Side-chain replacements in a nanobody directed at ferrous iron transport protein A

The starting design is a nanobody (VHH) modelled against ferrous iron transport protein A from Planctomycetota. Every structure and outcome described here is a computational prediction assessed at the interface, not a measurement.

Target sequence: MSQTVSPTPAPDTPDLTGLTPMHQLKTHQVAEIKYVDASHDDIARLKSMGICQGRRIQLIQAGDPLILKVVGVRIGVSARLAKRVYAEPCCSSGKKC

Starting nanobody: QVQLQESGGGLVQPGGSLRLSCAASGRTDSIDTMSWFRQAPGKEREFVATALWRSGATFYADSVQGRFTVSRDNAKNTVYLQMNSLKPEDTAVYYCAIDDYDSSRYTPDYWGQGTQVTVSS

Predicted structure:
Amino acid sequence: MSQTVSPTPAPDTPDLTGLTPMHQLKTHQVAEIKYVDASHDDIARLKSMGICQGRRIQLIQAGDPLILKVVGVRIGVSARLAKRVYAEPCCSSGKKC
Amino acid sequence: QVQLQESGGGLVQPGGSLRLSCAASGRTDSIDTMSWFRQAPGKEREFVATALWRSGATFYADSVQGRFTVSRDNAKNTVYLQMNSLKPEDTAVYYCAIDDYDSSRYTPDYWGQGTQVTVSS
């Protein structure tokens, strides 16, 4: 064997410094989703709403539920689910989204 | 329902190191994150570091990045904060906090009582 078959990569334990949990975005802030830390069922639920890694989103209204703009559509997402999502803010000063 | 006990605080000279521990007990089967916050006299409580329980991913405040390391031992329901290269501005009460996976709260669900860290020559 000599480990010539590539092993399944260990789960990444990335340093997520600089990312913001989605529920902590500021009103009107735009961000790109970078990481989702959730159970299998919650990942599926988020994906069904268009919430997945690489997606750009805008916080319209904080609270429970959060109101987000995703691909031009406003959706409600529970705070519990929003807390599973980690995003990089991309629209404050000087940076286009 | 969940109790948090911090330990490891104390007095240390600038440039020194300390290791804080936070042990969780009670109903611990749905821990989402265990985090460290700190509060200096006359200041608001501020975020320091987090360990995500499911993945082990970590986050750090800019002011401690590269000097502090958070780690977890899921078997013991314990999180650690290794603090190196300590500075007088690190002086604060350090609090351990837990977010529950099922919680919709915007703030941590459980807090410890805090442990004092003093960095002074």
């Amino acid at each position: 064997m000599s480990q010539t078959v590539s092993p399944t990569p260990a789960p990444d334990t990335p340093d997520l410094t600089g990312l913001t949990p989605m529920h902590q975005l500021k009103t009107h802030q735009v961000a790109e989703i970078k990481y989702v830390d959730a159970s299998h069922d919650d990942i599926a639920r988020l994906k069904s709403m268009g919430i997945c890694q690489g997606r750009r989103i805008q916080l319209i209204q904080a609270g429970d539920p959060l109101i987000l703009k995703v691909v031009g559509v406003r959706i409600g997402v529970s705070a519990r689910l929003a807390k599973r999502v980690y995003a990089e803010p991309c629209c404050s000063s000087g940076k286009k989204c | 329902q969940v109790q948090l006990q911090e330990s490891g605080g104390g007095l240390v000279q600038p440039g020194g190191s300390l290791r804080l521990s936070c042990a969780a007990s009670g109903r611990t089967d749905s821990i989402d994150t265990m985090s460290w916050f700190r509060q200096a006299p006359g200041k608001e409580r501020e975020f320091v570091a987090t360990a995500l329980w499911r993945s082990g991913a970590t986050f750090y405040a800019d002011s401690v990045q590269g000097r502090f390391t958070v780690s977890r031992d899921n078997a013991k329901n314990t999180v650690y904060l290794q603090m190196n290269s300590l500075k007088p501005e690190d002086t604060a009460v350090y609090y351990c906090a837990i977010d529950d996976y099922d919680s919709s709260r915007y703030t941590p669900d459980y807090w410890g009582q805090g442990t004092q860290v003093t960095v002074s020559s």

Residues are numbered sequentially along each chain, not by an antibody scheme. The nanobody's CDR2 lies across target Y35, D37 and Y86 and, with the adjoining framework, meets the target loop around L16. CDR3 reaches target D42, H23, G63 and the basic helix carrying R80, K83 and R84, while CDR1 sits by target D37 and R84. Each design is built on and compared with the current lead, initially this nanobody.

(1) T58D, in CDR2, is predicted to be severely damaging. T58 forms a backbone-to-backbone hydrogen bond with target L16, whereas the variant cannot be placed reliably on the target. Aspartate keeps the same backbone groups, so a plausible cause is its negative charge near target D15.

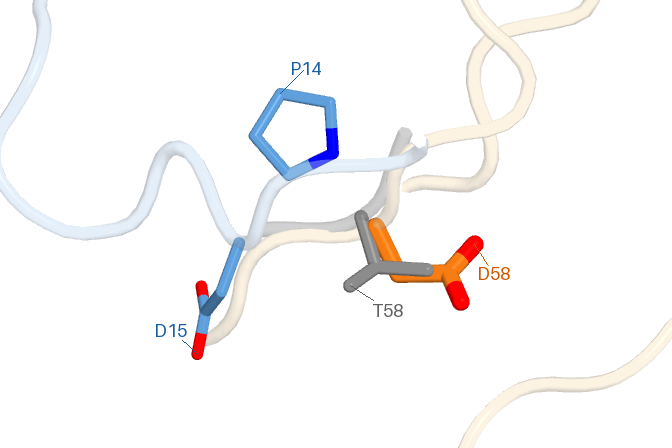
T58D overlaid on the earlier design's pose near target P14 and D15, with the old side chain in gray, the new one in orange and target residues in blue. The close-ups each come from a single predicted structure, whose polar contacts are dashed; some don't hold up in repeat predictions, and the text doesn't count them.

(2) T58R, at the same position, is predicted to be tolerated, and the lead is unchanged. Arginine keeps the backbone bond to target L16 and adds one to target P14. Pairing through the main chain may explain how such different side chains as threonine and arginine serve about equally.

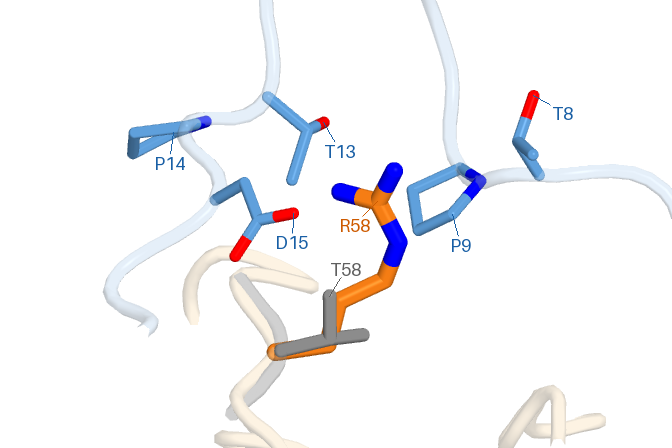
T58R near target T13, P14 and D15, with the old binder overlaid on the new pose.

(3) Y101F, in CDR3, is predicted to diminish binding sharply. Y101 rests against target A38, D42 and R84 and hydrogen-bonds to D42 and the backbone of S39. With phenylalanine, no dependable pose emerges. Only the hydroxyl is removed, which suggests that its hydrogen bonds anchor the loop.

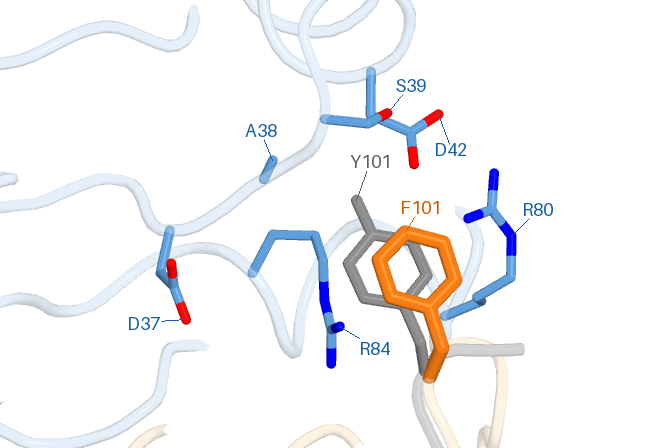
Y101F overlaid on the earlier design's pose, among target A38, S39, D42 and R84.

(4) D32G in CDR1, T58R in CDR2 and Y106L in CDR3 are together predicted to boost binding, and this design becomes the current lead. Glycine gives up a salt bridge with target R84 but also removes a negative charge beside target D37. R58 bonds to the side chain and backbone of target T13 and pairs with the P14 and L16 backbone. L106 stays against target H23 but loses the tyrosine's contacts with G63. Elsewhere, binder L52 gains contact with target Y35, binder S55 bonds to target D37, and binder D99 forms a salt bridge with target K83. No single replacement can be credited, and T58R alone was neutral.

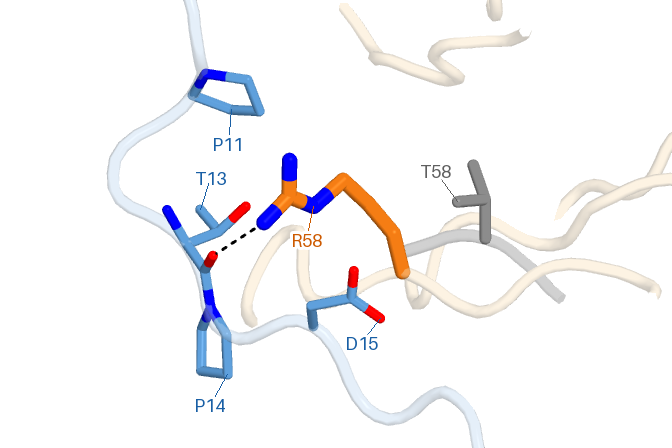
T58R beside target P11, T13, P14 and D15.

(5) S104N, in CDR3, is predicted to be advantageous and is carried forward. In the lead, serine only grazes the target. Asparagine lies against target D64 and R80 and hydrogen-bonds to the R80 backbone, while binder L106 gains contact with target G63. The longer amide side chain appears to span a gap that serine leaves open.

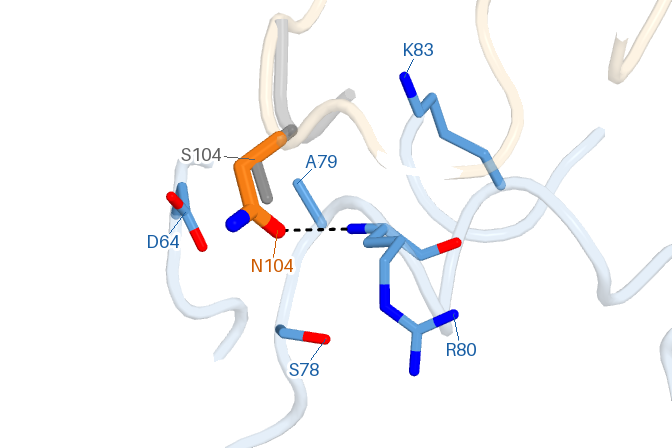
S104N with target D64, A79, R80 and K83.

(6) A large loss of binding is predicted for D100L in CDR3, so the lead stands. Both residues merely brush target K83, and direct contacts therefore do not explain the result. Binder D99 loses its salt bridge with target R84, while binder D102 gains one with target R80. The aspartate may help shape the loop or complement the helix's positive charge.

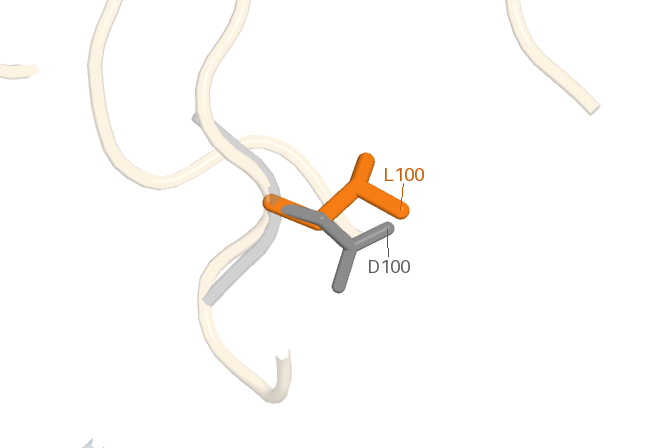
D100L, with no target residue close enough to be drawn.

(7) L52V, in CDR2, is predicted to be tolerated but is not adopted. Leucine touches target Y35, D37 and Y86, whereas the shorter valine reaches only D37. Binder S55 and A57 also lose their contacts with target Y35. New backbone hydrogen bonds from binder D100 and Y101 to target R84 may offset these losses.

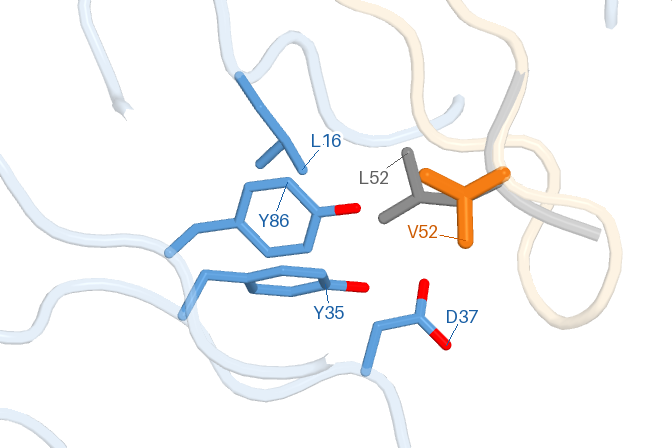
L52V with target L16, Y35, D37 and Y86.

(8) Combining R58K in CDR2 with Y101M and L106I in CDR3 is predicted to be highly damaging. The lead uses these positions to hold target T13 to L16, the site around D42, and H23 and G63, respectively. The variant has no reliable pose. Methionine lacks the hydroxyl implicated by design 3, making it a likely contributor, although the effects are not separated.

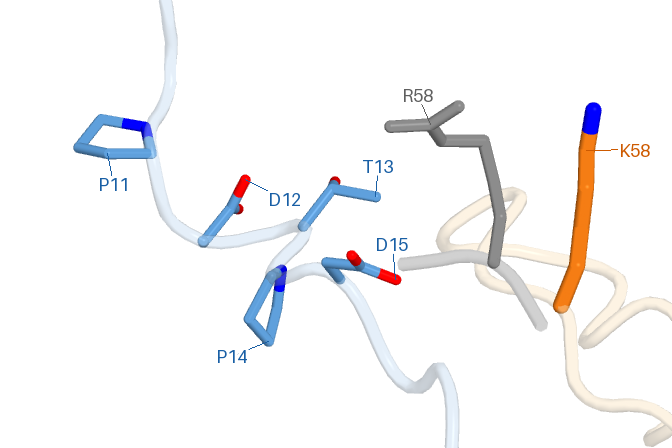
R58K beside target D12, T13, P14 and D15.

(9) G32R in CDR1, S55R in CDR2 and D100T in CDR3 are jointly predicted to diminish binding greatly. In the lead, S55 hydrogen-bonds to target Y35, while G32 and D100 sit at the edges of target R84 and K83. The variant's placement is uncertain. Crowding at position 55 or added positive charge near the basic helix could each contribute.

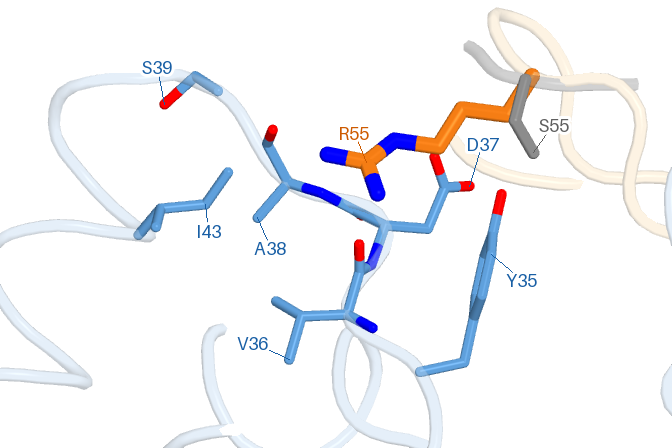
S55R overlaid on the earlier design's pose, near target Y35, D37 and A38.

(10) S55M, in CDR2, is predicted to be damaging and is left behind. Methionine lies against target Y35 and D37 and bonds to D37 through its backbone, but the serine's hydrogen bond to Y35 is gone. Binder G56 and R58 each also lose a bond to target T13. Design 7 lost the Y35 bond at no net cost, so the problem may be bulk that shifts CDR2.

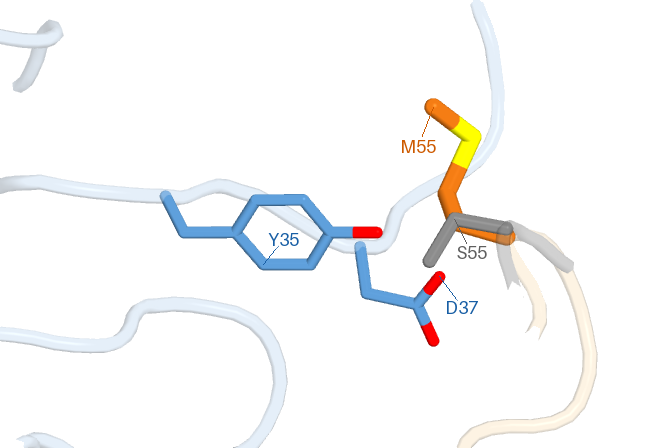
S55M with target Y35 and D37.

(11) For R54Q and R58I in CDR2 with D100E in CDR3, the prediction is strongly diminished binding. Q54 trades the arginine's contact with target S39 for contacts with D37, and E100 remains peripheral. I58 loses the hydrogen bonds to target T13, P14 and L16, and binder G56, A57 and Y60 also lose contacts with that loop. Its release is a plausible cause, despite gains at binder S55 and Y101, but no one replacement is isolated.

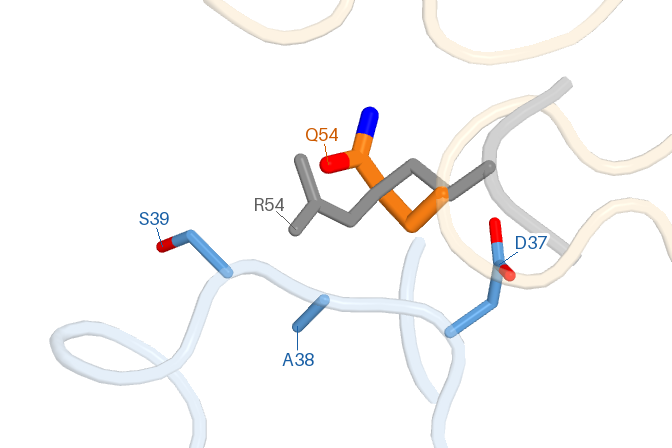
R54Q with target D37, A38 and S39.

(12) G32K in CDR1, together with L52Y and R54K in CDR2, is predicted to be very damaging. In the lead, L52 fits against target Y35, D37 and Y86, and R54 against A38 and S39. No trustworthy pose results for the variant. Tyrosine may be too large for the leucine's site, and K32 may be repelled by target R84, but both explanations are tentative.

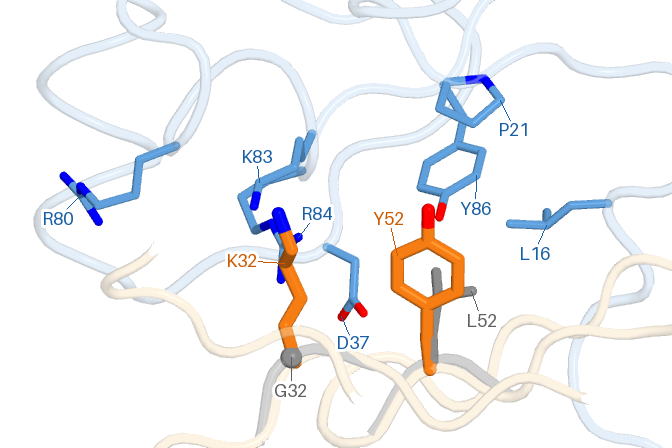
L52Y and G32K overlaid on the earlier design's pose, near target D37, K83, R84 and Y86.

(13) F59R, in CDR2, is predicted to boost binding and gives a new lead. Arginine retains the phenylalanine's packing against target L16 and Y86 and extends to P21, while binder L52 gains contact with target L16. No salt bridge appears, so the benefit may come from the reach of arginine's long hydrocarbon stem.

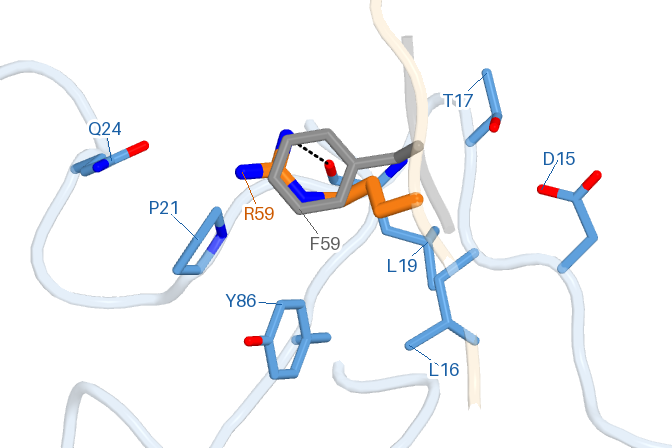
F59R with target L16, P21 and Y86.

(14) R105Y, in CDR3, is predicted to leave binding essentially unchanged and is not kept. Both residues hydrogen-bond to target K83 through their own backbone, which probably explains why the side chain matters little.

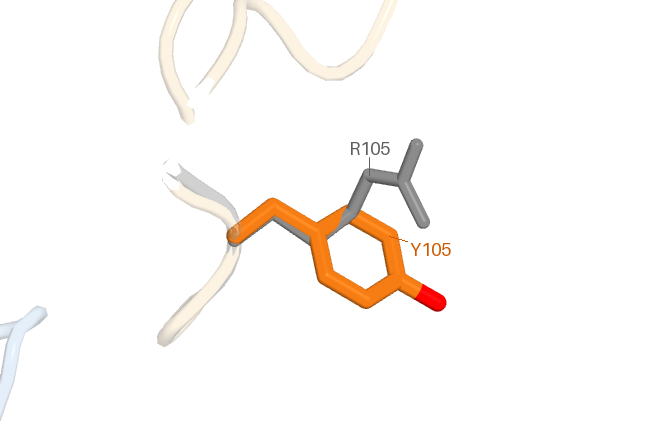
R105Y, with no target residue near enough to be shown.

(15) G32L in CDR1 with L52R and R58S in CDR2 is predicted to diminish binding substantially. L32 gains contact with target K83. R52 forms a salt bridge with target D37 and several hydrogen bonds, but abandons the leucine's packing on L16 and Y35. S58 keeps the backbone pairing and loses target T13, while binder R54 and S55 also shed contacts. The new polar interactions apparently fail to make up for the disturbed CDR2 fit, though the individual contributions are unknown.

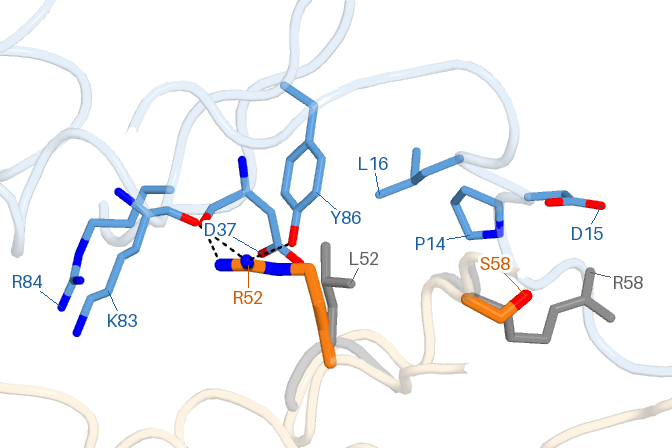
L52R and R58S with target P14, L16, D37 and Y86.

(16) D102N, in CDR3, is predicted to be tolerated, and the lead stays. Neither residue makes more than glancing contact with target R80, consistent with a dispensable charge. Binder S55 loses its bond to target D37 without an evident penalty.

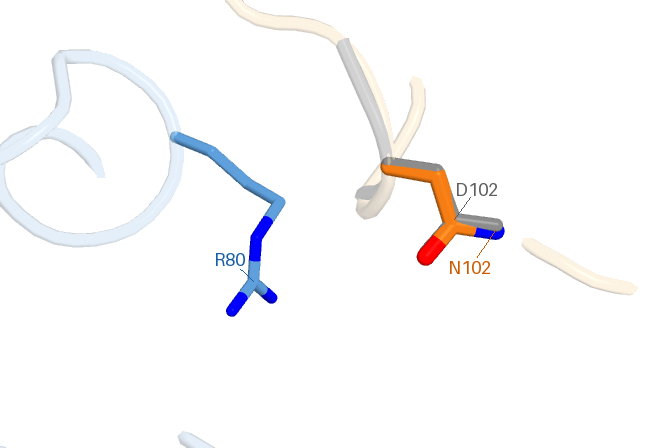
D102N near target R80.

(17) R59E, in CDR2, is predicted to be severely damaging. Glutamate keeps contact with target L16 but loses P21 and Y86. Binder L52 also parts from target Y35, and binder R58 loses its bonds to target T13. Since phenylalanine and arginine both cover this partly nonpolar patch, a shorter, acidic side chain seems poorly suited to it.

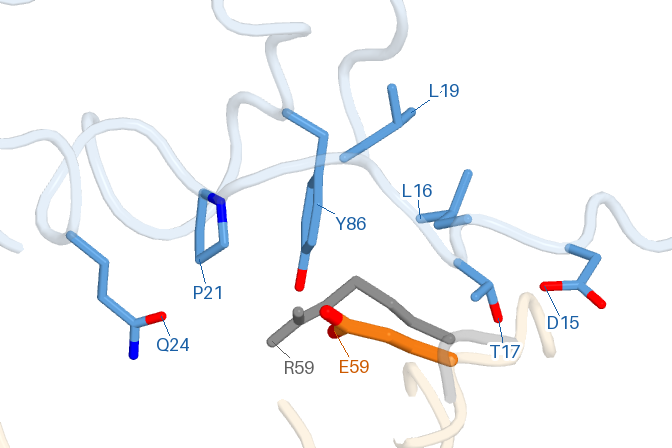
R59E with target L16, P21 and Y86.

(18) T33E in CDR1, L52V in CDR2 and S103N in CDR3 are together predicted to diminish binding. E33 gains a hydrogen bond to target Y86, and N103 adds one to target K83. V52, however, retains only D37 of the leucine's target contacts, while binder R54, R58 and R59 lose contacts with target D37, T13 and Y86, respectively. Looser CDR2 packing may outweigh the new bonds, but L52V was tolerated on an earlier lead and cannot simply be blamed.

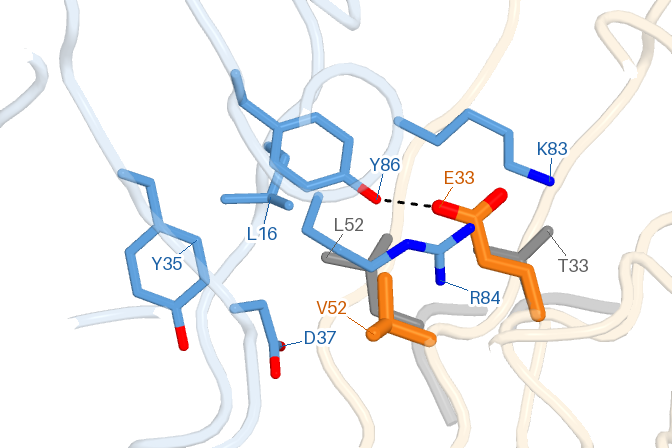
L52V and T33E with target L16, Y35, D37 and Y86.

Design 13 is the best overall, carrying D32G, T58R, F59R, S104N and Y106L. Its interface is modelled with confidence, and its predicted binding is much better than that of the starting nanobody.

Final nanobody: QVQLQESGGGLVQPGGSLRLSCAASGRTDSIGTMSWFRQAPGKEREFVATALWRSGARRYADSVQGRFTVSRDNAKNTVYLQMNSLKPEDTAVYYCAIDDYDSNRLTPDYWGQGTQVTVSS

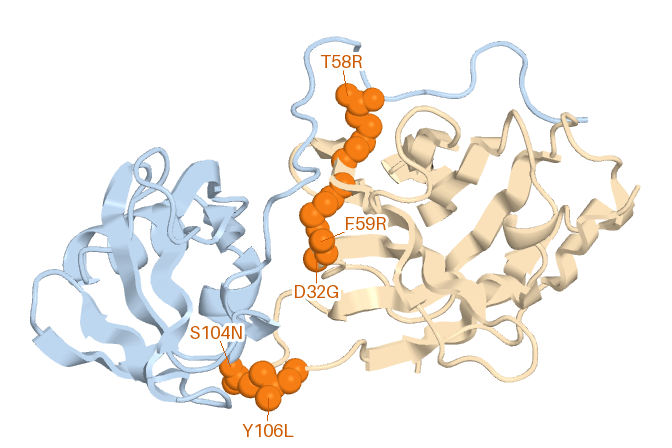
The final complex, with the target in pale blue, the binder in pale orange and side chains that differ from the start as orange spheres.

Against this target, the predictions favor a closely fitted CDR2. Binder position 58 pairs with the backbone of target P14 and L16, and arginine there can also reach T13. Position 59 suits a long side chain covering target L16, P21 and Y86, with arginine the best tried. A medium-sized aliphatic residue at 52 and a small polar one at 55 fit the surface around target Y35 and D37.

In CDR3, the predictions favor tyrosine at 101, hydrogen-bonded to target S39 and D42, and asparagine at 104 beside target D64 and R80. Aspartate is worth keeping at 99, where it pairs with target K83 and R84, and at 100, despite little direct contact. Positions 102 and 105 appear more permissive, while G32 and L106 are supported only as part of a combination. The replacements to avoid are acidic residues at 58 or 59, bulk at 55, leucine at 100 and loss of the Y101 hydroxyl.